# An antibody Fv interface with a DUF3906 family protein

The target is a DUF3906 family protein, or possibly one domain of it, with the sequence: MKFYKVTSEGIWTTIKVIAANSEYEAIGYFVMENQKEGNELEEISVQTMEPNEKIEWECIGFPVYKTVEEIYKKKESKSIPCIVVGLLEN

The binder is an antibody Fv whose starting sequence is: VH: QVQLVQSGAEVKKPGASVKVSCKASGYTFTNYNMHWVRQAPGQGLEWMGYISPKTGKAKYNEKFKGKATMTSDTSASTAYMELSSLRSDDTAVYYCARGPRGSFGLGYWGQGTTVTVSS VL: DIVMTQSPSTLSASVGDRVTITCKASQSISKYVAWYQQKPGKAPKLLISDASTLQSGVPSRFSGSGSGTEFTLTISSLQPDDFATYFCQQTLGSPLTFGQGTKLEIK

The predicted pose of the binder on its target:
Amino acid sequence: MKFYKVTSEGIWTTIKVIAANSEYEAIGYFVMENQKEGNELEEISVQTMEPNEKIEWECIGFPVYKTVEEIYKKKESKSIPCIVVGLLEN
Amino acid sequence: QVQLVQSGAEVKKPGASVKVSCKASGYTFTNYNMHWVRQAPGQGLEWMGYISPKTGKAKYNEKFKGKATMTSDTSASTAYMELSSLRSDDTAVYYCARGPRGSFGLGYWGQGTTVTVSS
Amino acid sequence: DIVMTQSPSTLSASVGDRVTITCKASQSISKYVAWYQQKPGKAPKLLISDASTLQSGVPSRFSGSGSGTEFTLTISSLQPDDFATYFCQQTLGSPLTFGQGTKLEIK
Repeated sequence: MKFYKVTSEGIWTTIKVIAANSEYEAIGYFVMENQKEGNELEEISVQTMEPNEKIEWECIGFPVYKTVEEIYKKKESKSIPCIVVGLLEN
Repeated sequence: QVQLVQSGAEVKKPGASVKVSCKASGYTFTNYNMHWVRQAPGQGLEWMGYISPKTGKAKYNEKFKGKATMTSDTSASTAYMELSSLRSDDTAVYYCARGPRGSFGLGYWGQGTTVTVSS
Repeated sequence: DIVMTQSPSTLSASVGDRVTITCKASQSISKYVAWYQQKPGKAPKLLISDASTLQSGVPSRFSGSGSGTEFTLTISSLQPDDFATYFCQQTLGSPLTFGQGTKLEIK
């Protein structure tokens, strides 16, 4: 299992970090989850993330950073594939 | 601070063209699409389309295909919208707008450019 | 195109009132609604995105709710600065479409 940053660059930029067993699984899961909400997706790209890569977690007055694996370990459900965190940046 | 400053008001005759500019500052210009919205006098808001400064590609509301052309100049951090073959019903205020970080919507707006088309 | 229908078209209210504006979508749009305030001669101001996310600098008396096809904007205690026109917008997909607007007037 690896972490993947999947980006759609359409009318809105959508970025999700997905835990999956391959790029294909990560992209497939990204597309399927966004289809459930009816989101338009365009120009999809994928990038493998290191487990120790930091993500801005909170940004109210003072940013707090967490690693991708810290966020994943705290999830209630750890099924594969799953969304680790959504909408990281615009 | 994010700021969008548009070019000044225009008065045009039918059949002319106009090019409205929207100069962006306070953020990385290529990280966000620039949207255009029009508002005819006393009317509601109409979304016209957007330009991606990253790719240079524009997407249009079908209603405005052939009327509007959206471009950008990344070196100037400026988006443009050209309206061609102007008619009196093109009289409106035209806004540029950018989304906020992390949600869907139009969070930052230019001050508007009034285009008046009259004989 | 997704049609957004606001109600009422005009709303008269007094300072201190609780007011609610409704927006209905012609098909499910999940949570993808934005709400804007516009005063005469000014650009619209984003109040709420993603149905309920309050934008920075917007007073907490503003709130949004809804999912699917029906959405509301609520002002819990109306202030003089809140008399304006309000628009909803679906943000799910192209073309982005606005409701026709609700003018909020002093009673």

The target site comprises a loop bearing the hydrophobic pair I11 and W12, an acidic stretch from E37 to E42, and the C-terminal strand ending at N90. Binder residues carry the prefix VH or VL, and unprefixed residues belong to the target. Numbering is sequential along each chain and follows no antibody scheme. All structures and binding outcomes here are computed predictions, not measurements.

## The loops surrounding I11 and W12

The mutant VL Y32->A / VL T91->F / VL L92->N ranks far lower than the starting design. Originally, VL Y32 hydrogen-bonds to E37 and N39, VL L92 rests against G38, and VL T91 holds W12 through packing and its own backbone hydrogen bond. The mutant has no reliable pose, and the damage cannot be assigned to one mutation.

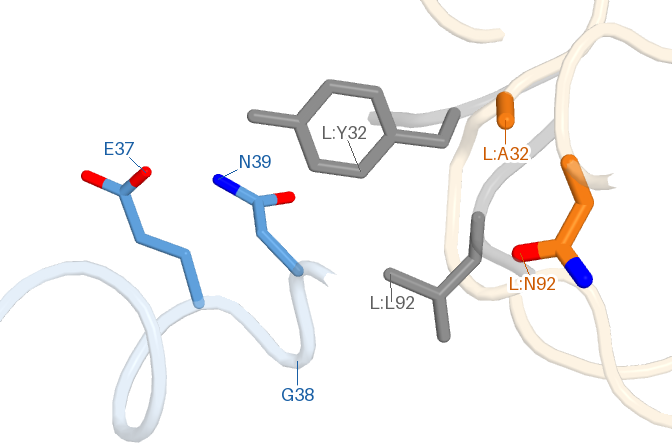
VL L92->N and VL Y32->A are shown with old side chains in gray, new ones in orange, and target E37, G38 and N39 in blue. Dashes in these pictures mark polar contacts in a single prediction; the discussion ignores those that don't recur across predictions.

VH Y32->L / VH G105->N / VL L96->V is predicted to bind far worse. In the starting design, VH Y32 lies against N90, VL L96 covers I11 and W12, and VH G105 grazes W12. Lost packing or crowding near the tryptophan could be responsible, but the modelled complex is too uncertain to say.

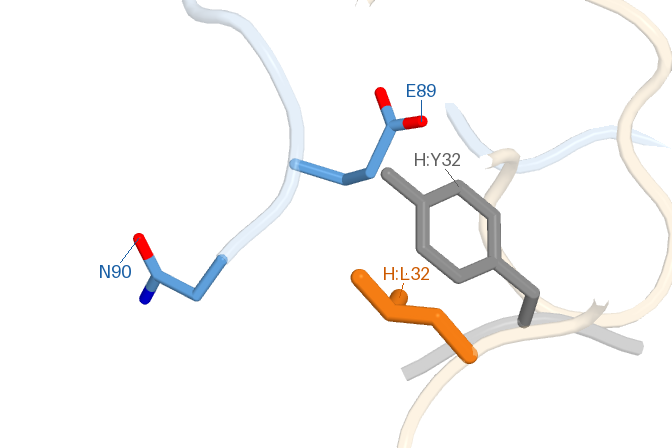
VH Y32->L is shown beside target E89 and N90.

With VH N33->L / VH Y50->N, the ranking is essentially unchanged. VH L33 gives up hydrogen bonds to the G10 and I11 backbone for contact with W12 and N90, while VH N50 keeps the tyrosine's bond to I11 without its packing. VH K54 also switches its salt bridge from E9 to E89. These exchanges appear to cancel, and the mutations are not retained.

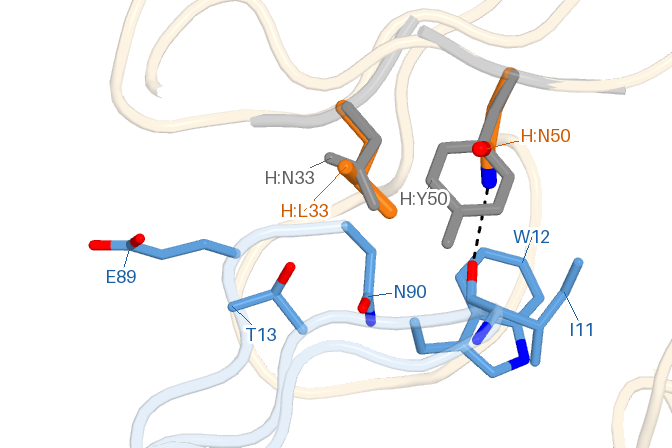
VH N33->L / VH Y50->N is shown near target I11, W12, T13, E89 and N90, with the old binder laid onto the new pose.

VL S30->Y is predicted to be harmless, though no improvement. Serine and tyrosine both lie against E37, so the larger ring seems to add little. The starting design remains the running best.

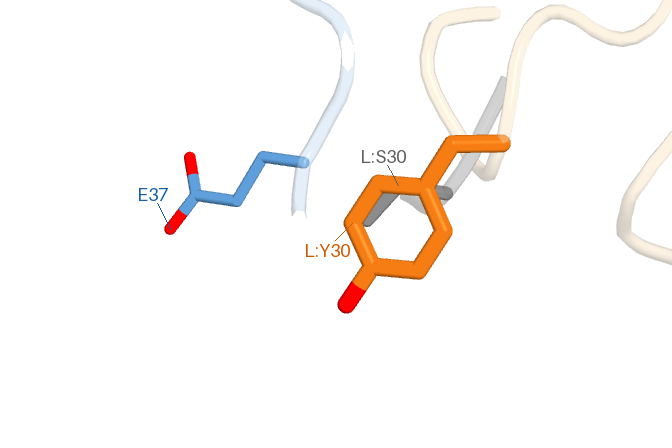
VL S30->Y is shown beside target E37.

VH Y32->F / VH L106->Y / VL T91->W scores far below the running best. VH Y32 originally contacts N90, while VH L106 and VL T91 both flank W12. Enlarging both flanking residues may leave the target's indole too little room, although no dependable pose is available to check this.

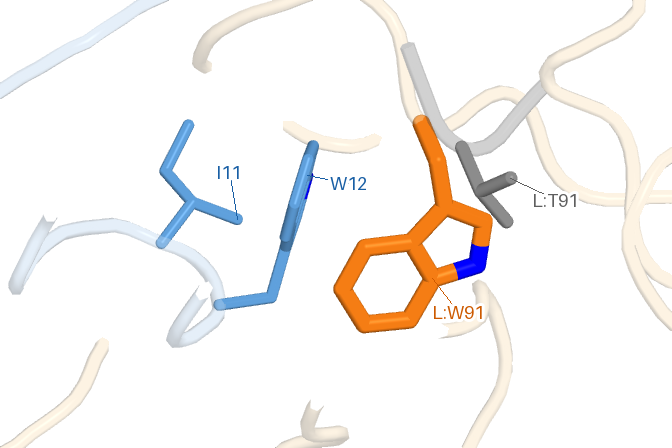
VL T91->W is shown with target I11 and W12.

## CDR-H3 and CDR-L3 between W12 and the acidic stretch

VH F29->S / VH F104->K ranks higher and becomes the running best. VH K104 still lies against W12, as the phenylalanine does, and adds a hydrogen bond to N39. Lysine suits such a boundary because its hydrocarbon stem can cover a ring while its amine reaches a polar partner. Nearby, VH G102 gains a backbone bond to E89 as VH P100 loses one to N90. VH position 29 has no persistent target contact in either form, so the lysine is the likelier cause, though neither mutation is made alone.

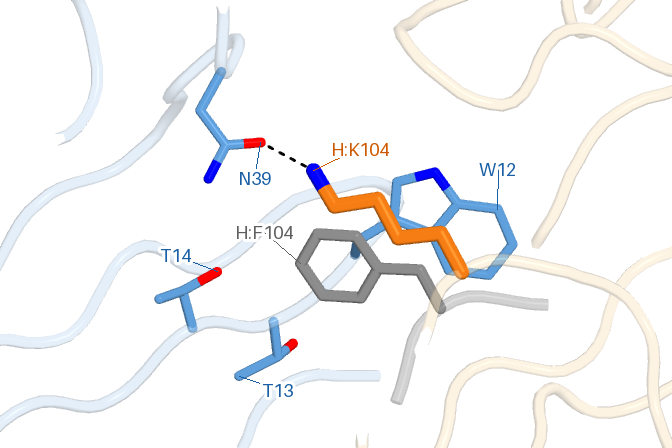
VH F104->K is shown with target W12, T13, T14 and N39.

On this new background, VL S94->L is predicted to be harmful. The serine only brushes E40, whereas the leucine reaches I11, which loses its contacts with VH H35 and VH W47. The added hydrophobic group seems to compete with existing packing.

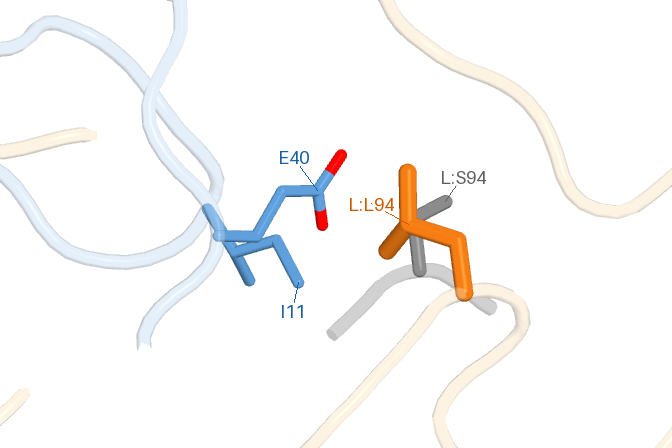
VL S94->L is shown near target I11 and E40.

VH T28->S / VH P53->M / VL S94->L also ranks lower. Neither VH position engages the target steadily, before or after. VL L94 again meets I11 while VH W47 loses it, which supports the idea of competition.

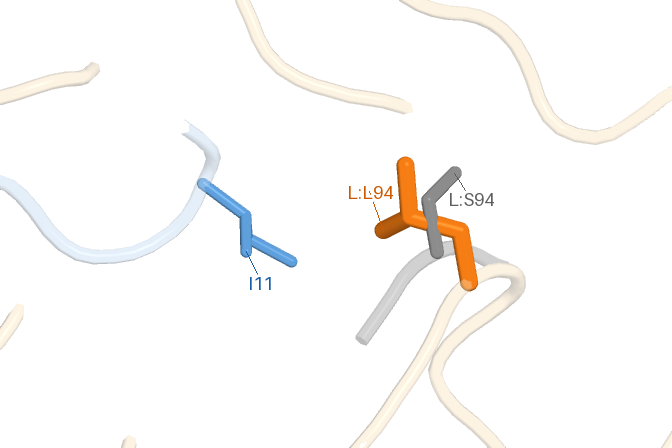
VL S94->L is shown beside target I11.

The mutant VH K104->M / VL L92->G scores below the running best. Methionine preserves the contact with W12 but not the hydrogen bond to N39, and glycine drops the leucine's faint contacts with W12 and G38. The backbone bond from VH G102 to E89 also disappears. Either mutation may contribute.

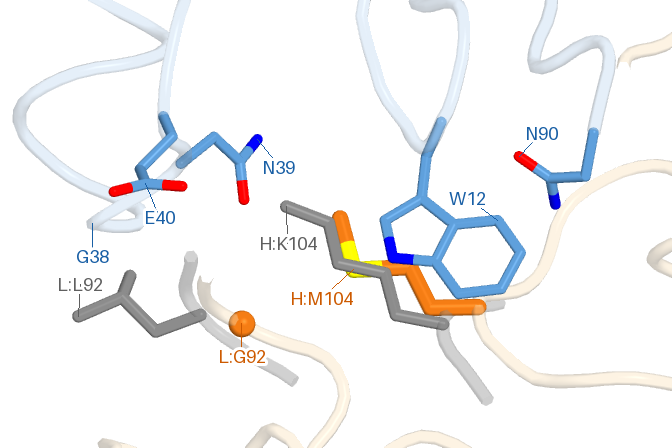
VH K104->M / VL L92->G is shown with target W12, G38, N39, E40 and N90.

Made alone, VH K104->N is predicted to bind worse. Asparagine also contacts W12 without bonding to N39. Since neither a long nonpolar residue nor a short polar one reproduces that bond, the position probably needs both reach and a polar, perhaps charged, tip.

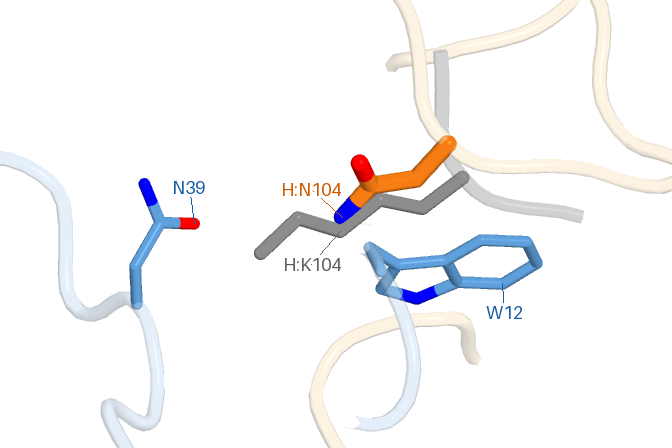
VH K104->N is shown with target W12 and N39.

VH K57->H / VH G105->L / VL T91->M ranks far lower. It removes a lysine that forms a salt bridge with E43 and enlarges two small neighbours of W12. No trustworthy pose results, but crowding around the tryptophan is again plausible.

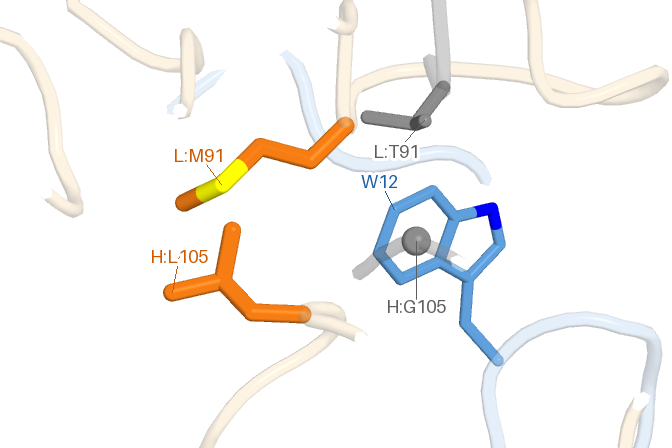
VL T91->M and VH G105->L are shown near target W12.

VH T28->S / VL L92->K / VL G93->S is predicted to bind better, and all three mutations are carried forward. Where VL L92 only skims the target, the lysine hydrogen-bonds to the G38 backbone and forms a salt bridge with E40. VH S28 makes no steady contact, and VL S93, like the glycine, scarcely reaches E40. Complementing the acidic loop with positive charge is therefore the most likely explanation.

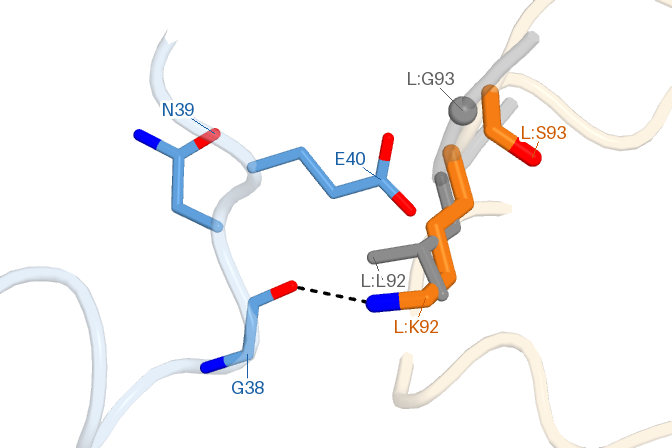
VL L92->K / VL G93->S is shown beside target G38, N39 and E40.

## The C-terminal strand and neighbouring loops

VH G102->L scores above the running best and replaces it. The glycine has only marginal contact with L88 and N90, whereas the leucine settles against L88, as VH Y32 now does too. The VH N31 backbone also gains a hydrogen bond to T13. Covering a hydrophobic strand residue, with these adjustments, apparently outweighs several lost polar contacts, including a salt bridge between VH R101 and E56.

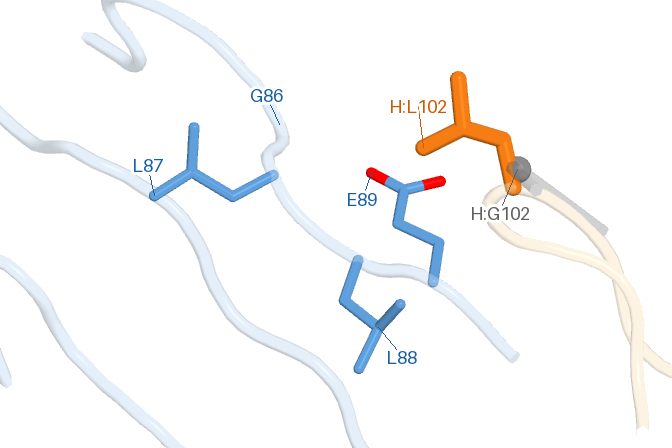
VH G102->L is shown along target G86, L87, L88 and E89.

VH S103->A / VL K92->L is predicted to be harmful. The alanine retains the backbone pairing with E89. The leucine stays against E40 but cannot supply the lysine's hydrogen bond to G38, and the bond from VH N31 to T13 is lost as well. This points toward VL position 92 without isolating it.

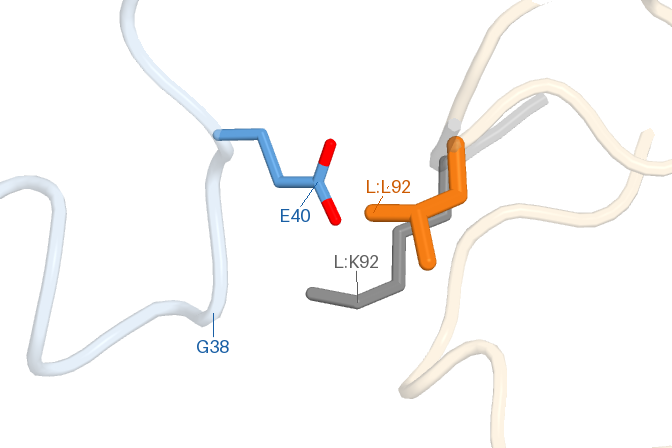
VL K92->L is shown with target G38 and E40.

Repeated on this background, VL S30->Y ranks about level and is not kept. The tyrosine rests on G38, replacing the serine's slight contacts with E37 and G38. Meanwhile VL K92 trades its G38 bond and E40 packing for a salt bridge with E40, apparently an even exchange.

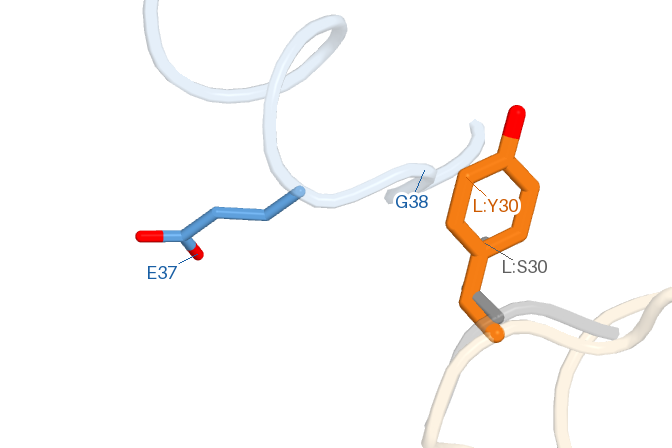
VL S30->Y is shown near target E37 and G38.

VH G99->H is predicted to bind far worse. The glycine hardly contacts N90, while the histidine presses on W12 and the pose shifts. VH Y32 and VH P100 lose their hold on N90, and VH R101 loses its backbone pairing with E89. A bulky side chain here seems to pull CDR-H3 out of alignment with the strand.

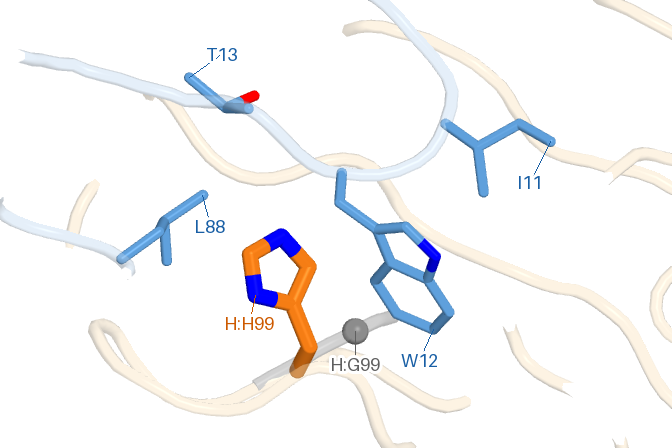
VH G99->H is shown with target I11, W12, T13 and L88.

## The assembled interface

The best design overall carries VH T28->S / VH F29->S / VH G102->L / VH F104->K / VL L92->K / VL G93->S. It ranks far higher than the start, and its interface is modelled with confidence.

Its sequence is: VH: QVQLVQSGAEVKKPGASVKVSCKASGYSSTNYNMHWVRQAPGQGLEWMGYISPKTGKAKYNEKFKGKATMTSDTSASTAYMELSSLRSDDTAVYYCARGPRLSKGLGYWGQGTTVTVSS VL: DIVMTQSPSTLSASVGDRVTITCKASQSISKYVAWYQQKPGKAPKLLISDASTLQSGVPSRFSGSGSGTEFTLTISSLQPDDFATYFCQQTKSSPLTFGQGTKLEIK

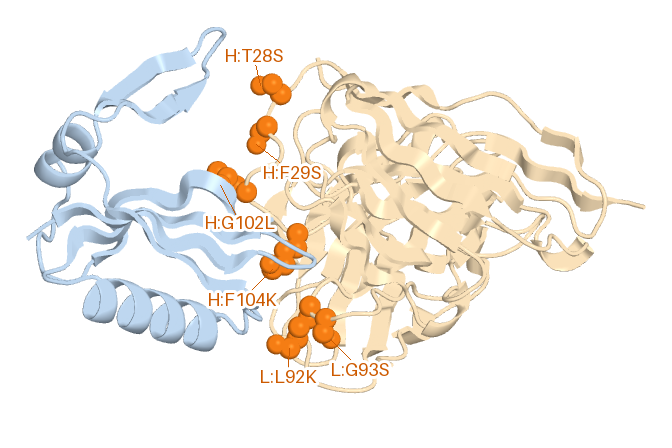
The whole final complex is shown with the target in pale blue, the binder in pale orange, and side chains that differ from the start as orange spheres.

The predictions favor a binder that encloses I11 and W12 without crowding them. VH H35, VH W47, VH Y50, VH L106, VL T91 and VL L96 supply the packing, and VH N33 and VH Y50 bond to the loop's backbone. Toward the acidic stretch, long side chains with a positive, hydrogen-bonding tip are preferred: lysine at VH 104 for W12 and N39, and at VL 92 for G38 and E40, alongside VL K31 and VL Y32 at E37. On the C-terminal strand, the models favor a hydrophobic leucine at VH 102 against L88, with the surrounding CDR-H3 backbone bonded to E89 and N90.

The predictions disfavor bulk at VH G99 and leucine at VL S94, and tyrosine at VL S30 gains nothing. Keeping VH G105 and VL T91 small also looks prudent, although that evidence comes only from combined mutations.